Designing a nanobody against the spore protease YyaC

The target is the spore protease YyaC from Eubacteriales.

Target sequence: MESTTIYRENAAEQISEQLKPLLSRDIVLLCIGTENVTGDSLGPRVGTLIQNKMKRPLLVYGYEGCNVNAQNLVLAYDMVRVMHPEKQIVVIDAAVGDNEEVGCVQIHKGGIMPGAATNKNLPQVGDVSILGVVSKRGCQDFYSSHSDRVMLVEKMAETIAESIIMSA

Starting nanobody, numbered sequentially along the chain: EVQLVESGGGLVQPGGSLRLSCAASGRTSNIYPMGWFRQAPGQEREFVALILWNTGVTDYSDSAKGRFTISRDNAKNTVYLQMNSLKPEDTGVYFCAALSLGDEVYLYWGQGTQVTVSS

Predicted structure:
């Protein structure tokens, strides 16, 4: 697991260096989250930023106004695979972690396990994962709209979007 | 709540052209991609082309690139597939598909339109 704090100089460039060897030439972004839940709004924000900033065409699912979240994720993932059977699916999602991990972007070879805390039989989603650690594990801050969480999520989303644009 | 109606299929000689249409009606506001799949006898349904609803970004299978063009008429909620230089391998039922990513996710399919490329 590679991890980069968004507060270091050239964080987006460092994340891009970690992403490039994992990405195929032909990718689809699956940005997971719910835009009106602050800790869960990372994915939709990344999706929106990429749609607005990317000059080259990039296939993006999940953005502000059209979310892919826990309620629809498994079906949405299955349908994205039907629409794009030969493309690599890159997942963007918010995560929780230890206190020292908050503010870090983590890159994983392999997908995410949706609902892992409640149902271990759900299939893995995606081929590569980009996780932003937005809150401590077990902390109610994930559901709060405190201004420091909003600013963290916004900075993280900008950093992730920039890194993807540099890598794609 | 989304209905897709295809038209434009038929019999054509190798090297010929067809234009398929897919008209979308109902609750179309949450549709993100629309596109075309095809299924030959004894084969699995395969991707042909798609267009993203809001951005107009297109994507094509390797077999479609250079020969097929997907386009959209926003005023008519209609997606077109212009198929040129048709080959016998293009024979099959062509299905329009639309993925809705609202509060509920649905993949809508049309009924299919037959394309036959034969001497």
């Amino acid at each position: 697991m590679e991890s980069t704090t968004i507060y270091r100089e050239n964080a987006a460039e460092q994340i891009s260096e970690q992403l490039k060897p994992l990405l195929s030439r032909d990718i689809v972004l699956l940005c997971i989250g719910t835009e009106n839940v602050t800790g869960d709004s990372l994915g939709p924000r990344v999706g929106t930023l990429i749609q607005n900033k990317m000059k080259r065409p990039l296939l993006v699912y999940g953005y502000e106004g059209c979310n892919v979240n826990a309620q629809n994720l498994v079906l949405a993932y299955d349908m994205v695979r039907v629409m794009h059977p030969e493309k690599q699916i890159v997942v963007i999602d918010a995560a929780v972690g230890d206190n020292e991990e908050v503010g870090c972007v983590q890159i994983h070879k392999g997908g995410i396990m949706p609902g892992a805390a409640t149902n271990k039989n759900l299939p893995q989603v995606g081929d590569v994962s980009i996780l932003g650690v937005v809150s401590k594990r077990g902390c109610q801050d994930f559901y709060s709209s405190h201004s420091d969480r909003v600013m963290l999520v916004e900075k993280m989303a900008e950093t992730i979007a920039e890194s993807i644009i540099m890598s794609a | 709540e989304v209905q897709l109606v295809e038209s434009g299929g038929g019999l054509v000689q190798p090297g010929g052209s067809l234009r398929l249409s897919c008209a979308a009606s109902g609750r179309t506001s949450n549709i993100y991609p629309m596109g075309w799949f095809r299924q030959a006898p004894g084969q699995e349904r395969e991707f042909v082309a798609l267009i993203l609803w809001n951005t107009g970004v297109t994507d094509y299978s390797d077999s479609a690139k250079g020969r097929f063009t997907i386009s959209r008429d926003n005023a008519k909620n209609t997606v077109y597939l212009q198929m040129n230089s048709l080959k016998p391998e293009d024979t099959g039922v062509y299905f329009c598909a639309a993925l809705s990513l609202g509060d509920e996710v649905y993949l809508y399919w049309g009924q299919g339109t037959q394309v036959t490329v034969s001497s």

All structures and effects on binding described here are computed predictions, not laboratory measurements.

The first design puts L107I in the binder's CDR3 loop, and predicted binding deteriorates. Isoleucine keeps leucine's size and greasiness but branches closer to the backbone. Neither this design nor the starting one docks reliably, so contacts cannot explain the difference. The starting sequence remains the baseline, the best design so far.

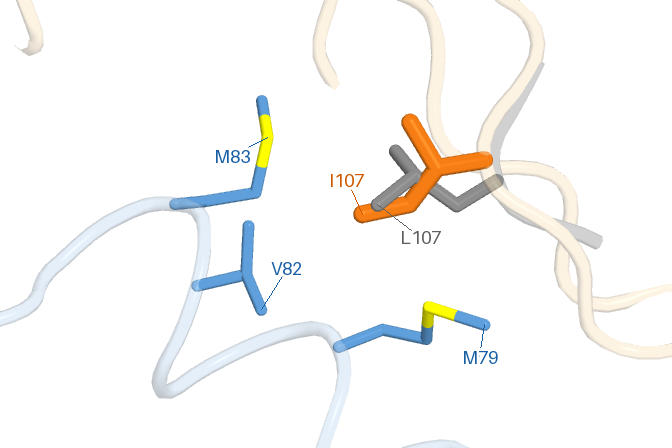
L107I is shown near target M79, V82 and M83, with the old side chain in gray, the new one in orange and target residues in blue. Throughout, dashed lines are the polar contacts of just the one model drawn; a bond that most other predictions lack is treated as absent in the text.

Per the model, L107E probably impairs recognition of the target. It replaces the same hydrophobic side chain with a negatively charged one, but the binder's placement is too uncertain to say what that charge meets.

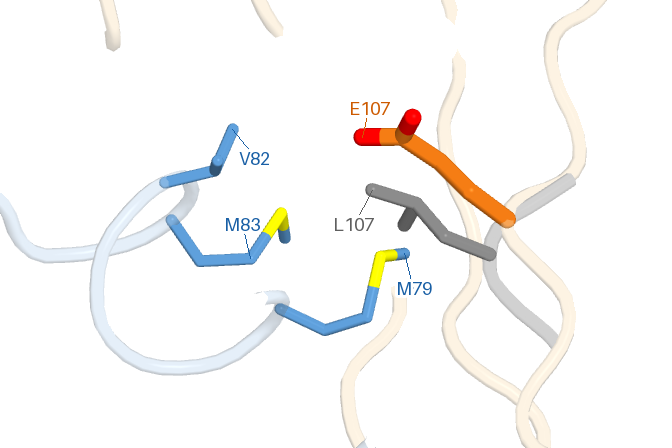
L107E is shown with target M79, V82 and M83.

Next comes D59V in CDR2, predicted to bind more loosely than the baseline. A small branched hydrocarbon replaces an acid, still without a trustworthy complex to interpret.

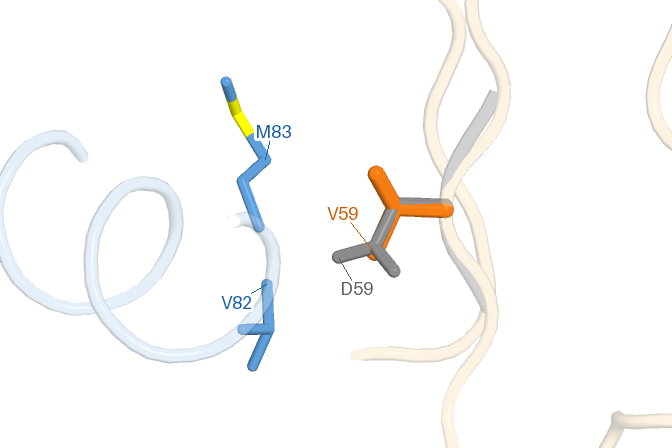
D59V is shown with target V82 and M83, the old binder laid onto the new pose.

In terms of predicted binding, D59Q is a step backward. Glutamine drops the charge while staying polar, yet the binder again finds no settled position. The aspartate stays.

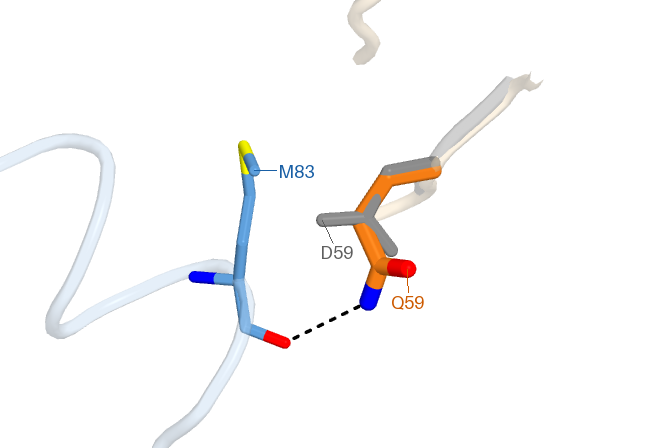
D59Q is shown with target M83, the old binder superimposed on the new pose.

After A97D, at the base of CDR3, modelled binding weakens. Swapping a methyl group for a charged side chain can be costly in a sheltered spot, though without reliable docking that is only a guess.

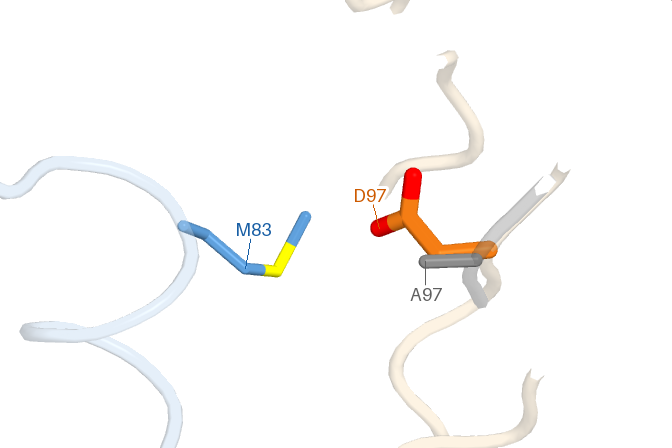
A97D is shown beside target M83.

The model suggests that L50W in CDR2 hinders recognition. Tryptophan offers a much larger hydrophobic surface, but no dependable interface emerges to explain the result, and the mutation is dropped.

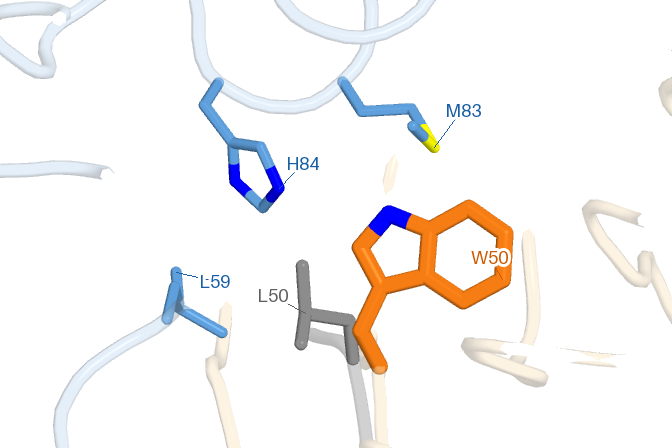
L50W is shown with target L59, M83 and H84.

With P33A in CDR1, the binder is predicted to hold far more tightly than the baseline. The complex now takes on a credible arrangement, although the new alanine only grazes target Y61 and M83. So little direct contact suggests an indirect benefit: removing the proline ring may relieve a backbone constraint or an obstruction, letting the surrounding surface settle onto the target. This design becomes the baseline.

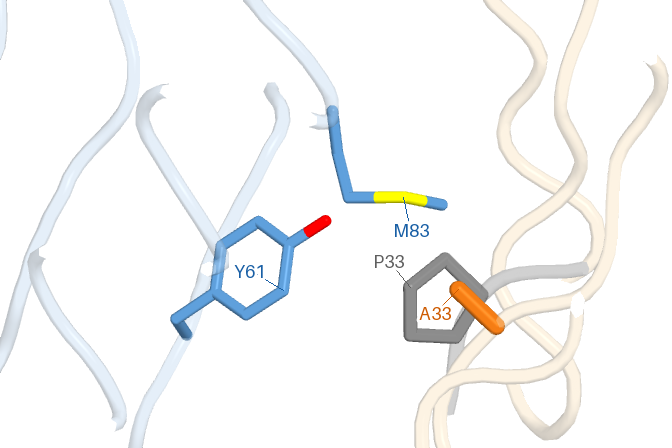
P33A is shown with target Y61 and M83.

Tried on this new background, L107I is an improvement in predicted binding. The leucine lay against target M79 and M83, and isoleucine keeps both while adding V82 on the same helical patch. Binder A97 and L99 also pick up target M83, and binder L101 reaches target A76, suggesting that CDR3 seats better as a whole. A mutation that hurt earlier now helps, plausibly because there is an interface to refine. It is carried forward with P33A.

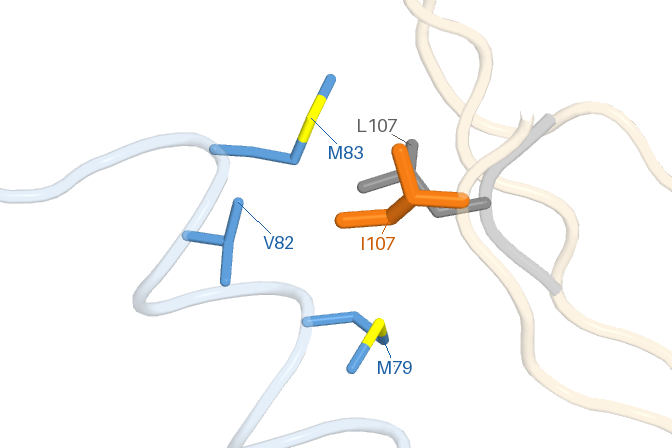
L107I is shown with target M79, V82 and M83.

Following L99I in CDR3, computed binding deteriorates sharply. Leucine spanned target Y61, M79 and M83, linking a loop to the helical patch. Isoleucine retains the methionines but loses Y61, and the binder's framework residue F47 comes away from target P85. This position seems to need leucine's shape, with its bulk farther from the backbone, so L99 stays.

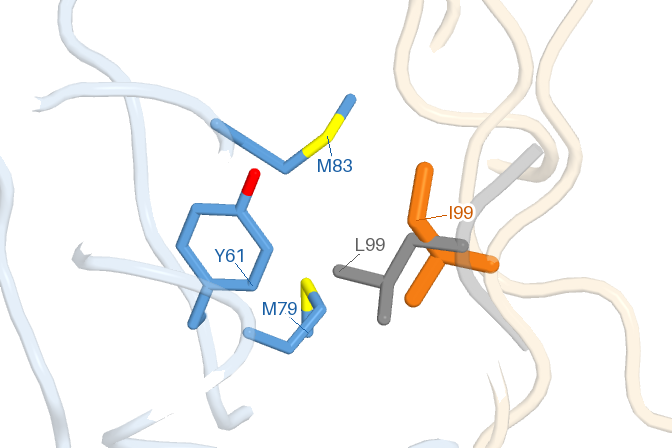
L99I is shown with target Y61, M79 and M83.

According to the model, D59E probably does severe harm to recognition. In the baseline, the aspartate rests against target L59 and forms a salt bridge with target K87. With glutamate, the binder can no longer be placed reliably. Since the charge is unchanged, the extra methylene is the likely problem, and the mutation is discarded.

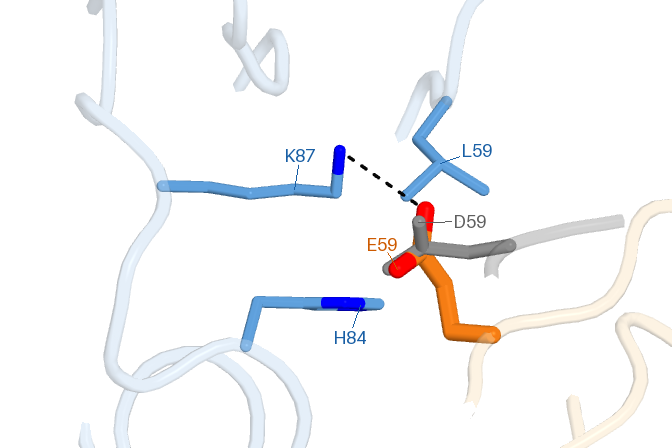
D59E is shown with target L59, H84 and K87.

Turning to CDR1, Y32P is predicted to bind more tightly than the baseline. The tyrosine made hydrogen bonds to the backbone of target V60 and G62 and leaned on target Y61, Y63 and C66. Proline keeps only the Y61 and C66 contacts, but binder A33 now presses against target Y61, and binder N54 meets target Y63. The compact, rigid ring may shape the loop so that nearby residues fit well enough to outweigh the lost hydrogen bonds. Y32P joins P33A and L107I in the baseline.

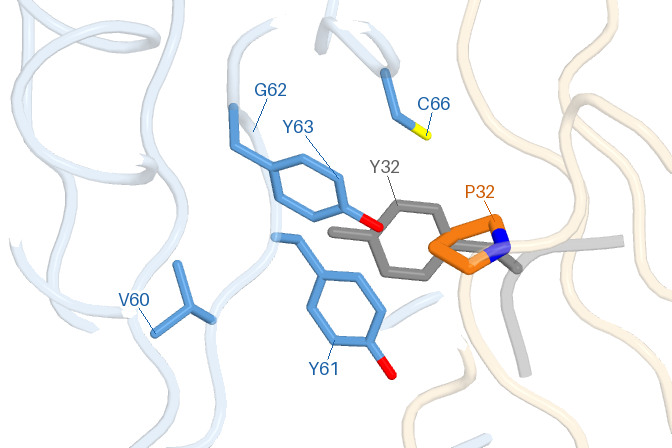
Y32P is shown with target V60, Y61, G62, Y63 and C66.

For modelled binding, I107E is a large step backward. Isoleucine sat among target M79, V82 and M83, whereas the glutamate design has no convincing docked position. Those nonpolar side chains probably offer a carboxylate nothing in exchange for the water it would shed.

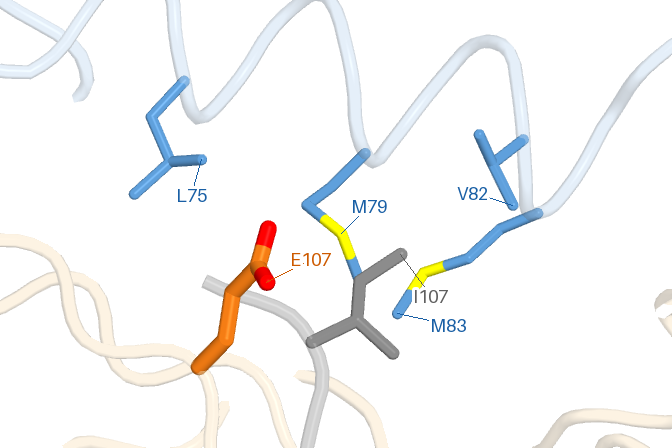
I107E is shown with target L75, M79, V82 and M83.

Binding after D59F is expected to fall steeply. Phenylalanine cannot reproduce the aspartate's salt bridge to target K87, and although it might seem a good partner for target L59, the docking becomes unreliable. With valine, glutamine and glutamate also faring poorly, the position appears to want both a short side chain and a negative charge.

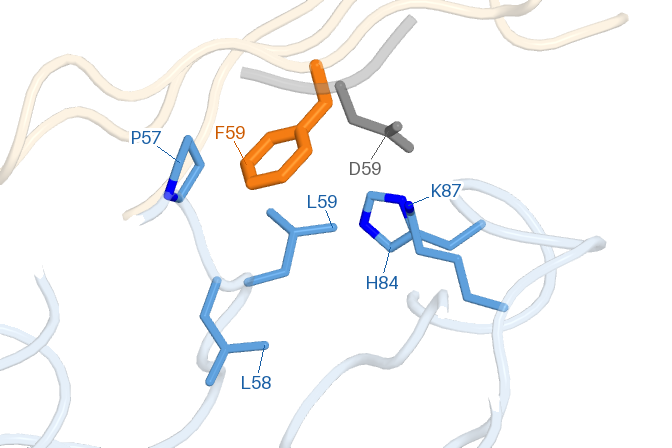
D59F is shown with target P57, L58, L59, H84 and K87.

Per the model, L52M in CDR2 probably leaves recognition intact. Methionine covers target L59 and Y61 as leucine did, and binder V57 gains a contact with target L59. Either medium-sized hydrophobic side chain seems to serve, and with no clear advantage the baseline keeps leucine.

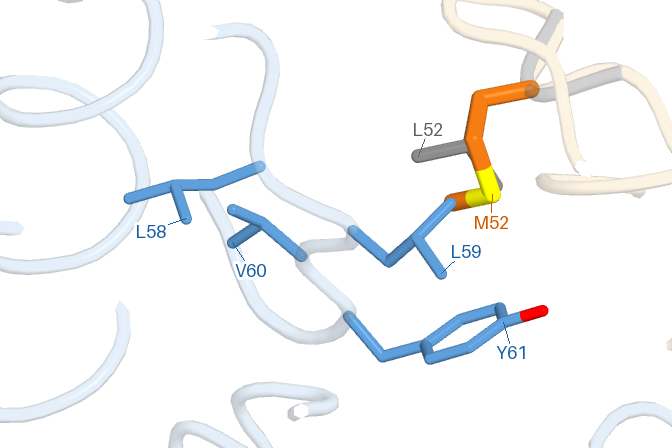
L52M is shown with target L58, L59, V60 and Y61.

The reversion I107L comes out far looser than the baseline in the prediction. Leucine still reaches target M79, V82 and M83, so the visible differences lie elsewhere in CDR3. Binder A97 loses target M83, binder L101 trades target Y61 for C66, and binder G102 loses its backbone hydrogen bond to target N72. Isoleucine's branching may therefore help position the whole loop once the binder is docked, and it is retained.

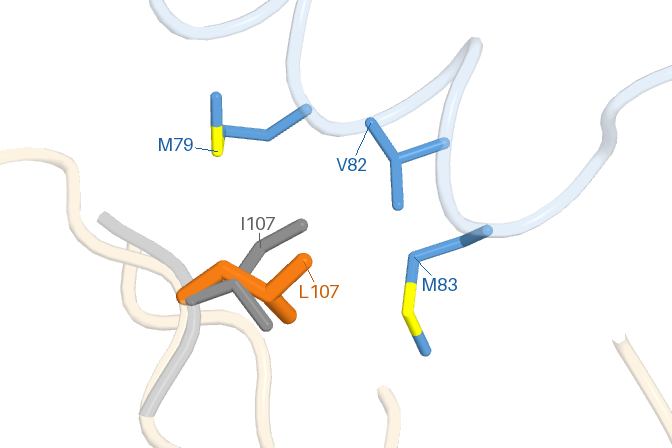
I107L is shown with target M79, V82 and M83.

In terms of computed binding, I107Y is a major setback. Tyrosine holds on to target M79 but gives up V82 and M83, while binder A33, F47 and A97 lose target Y61, P85 and M83, respectively. Binder D59 gains packing and a hydrogen bond with target H84, and binder V57 meets target L59, but these do not compensate. The large ring probably shifts the binder out of its close fit.

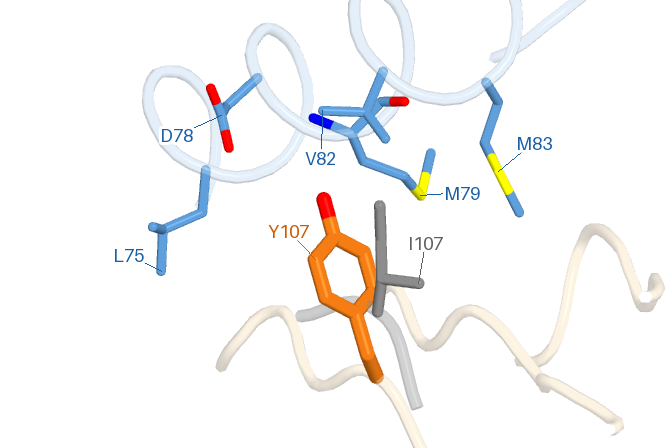
I107Y is shown with target L75, D78, M79, V82 and M83.

After P32L, predicted binding declines. Leucine touches target Y61 and C66 just as proline did, but binder A33 and L101 lose target Y61, and binder N54 loses target Y63. New contacts from binder V57 to target L59 and binder L101 to target C66 do not make up for this. The packing that arrived with proline leaves with it, supporting a role in shaping the loop, and P32 stays.

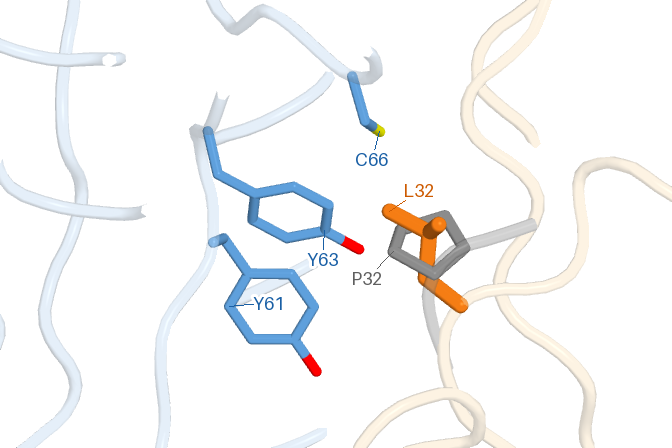
P32L is shown with target Y61, Y63 and C66.

The model indicates that Y106W in CDR3 leaves recognition about the same. Both aromatic side chains only brush target M79, which may be why the extra bulk is tolerated. Binder G102 loses its hydrogen bond to target N72 and binder V105 loses target M79, at no evident cost. The baseline is unchanged.

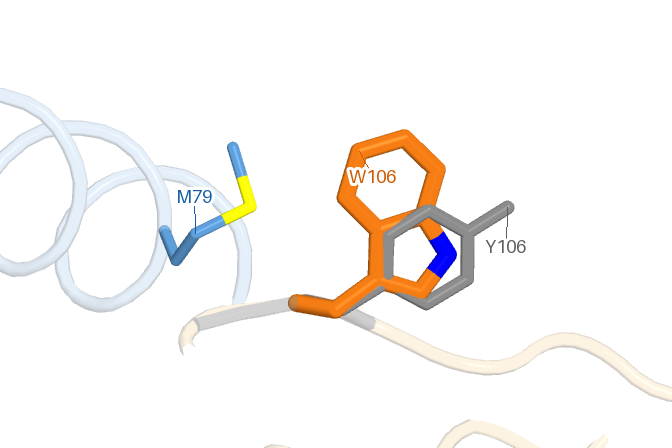
Y106W is shown beside target M79.

The best design overall is Y32P+P33A+L107I, which has a confidently modelled interface and is predicted to bind far better than the starting nanobody.

Final sequence: EVQLVESGGGLVQPGGSLRLSCAASGRTSNIPAMGWFRQAPGQEREFVALILWNTGVTDYSDSAKGRFTISRDNAKNTVYLQMNSLKPEDTGVYFCAALSLGDEVYIYWGQGTQVTVSS

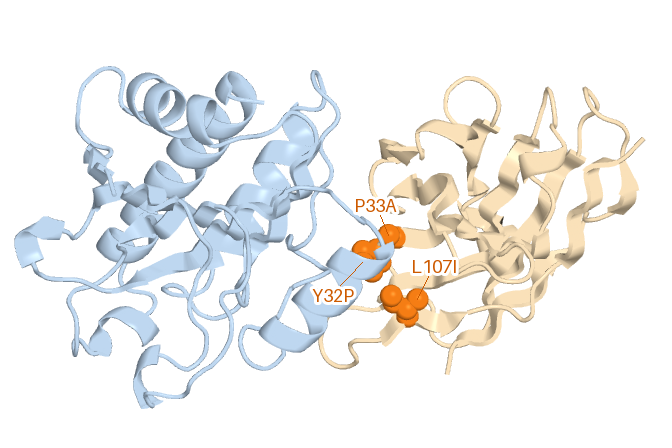
The whole final complex is shown with the target in pale blue, the binder in pale orange and the side chains changed by Y32P+P33A+L107I as orange spheres.

The predictions favor a binder that covers the target's helical patch at M79, V82 and M83 with precisely shaped hydrophobic side chains. That means isoleucine at binder position 107 and leucine at 99, which also reaches target Y61. Binder F37, A97, L101 and V105 complete the packing along the helix. In CDR1, the model prefers alanine at 33, the change that first gives a credible complex, and proline at 32, both lying against target Y61.

In CDR2, the predictions favor aspartate at binder position 59, paired with target K87, and either leucine or methionine at 52, against target L59 and Y61. Binder position 106 accepts tyrosine or tryptophan. The things to avoid in the binder are proline at 33, an acid or a bulky ring at 107, and longer or uncharged replacements at 59. Even conservative swaps deserve caution, since L99I, I107L and D59E each cost a well-docked design much of its predicted binding.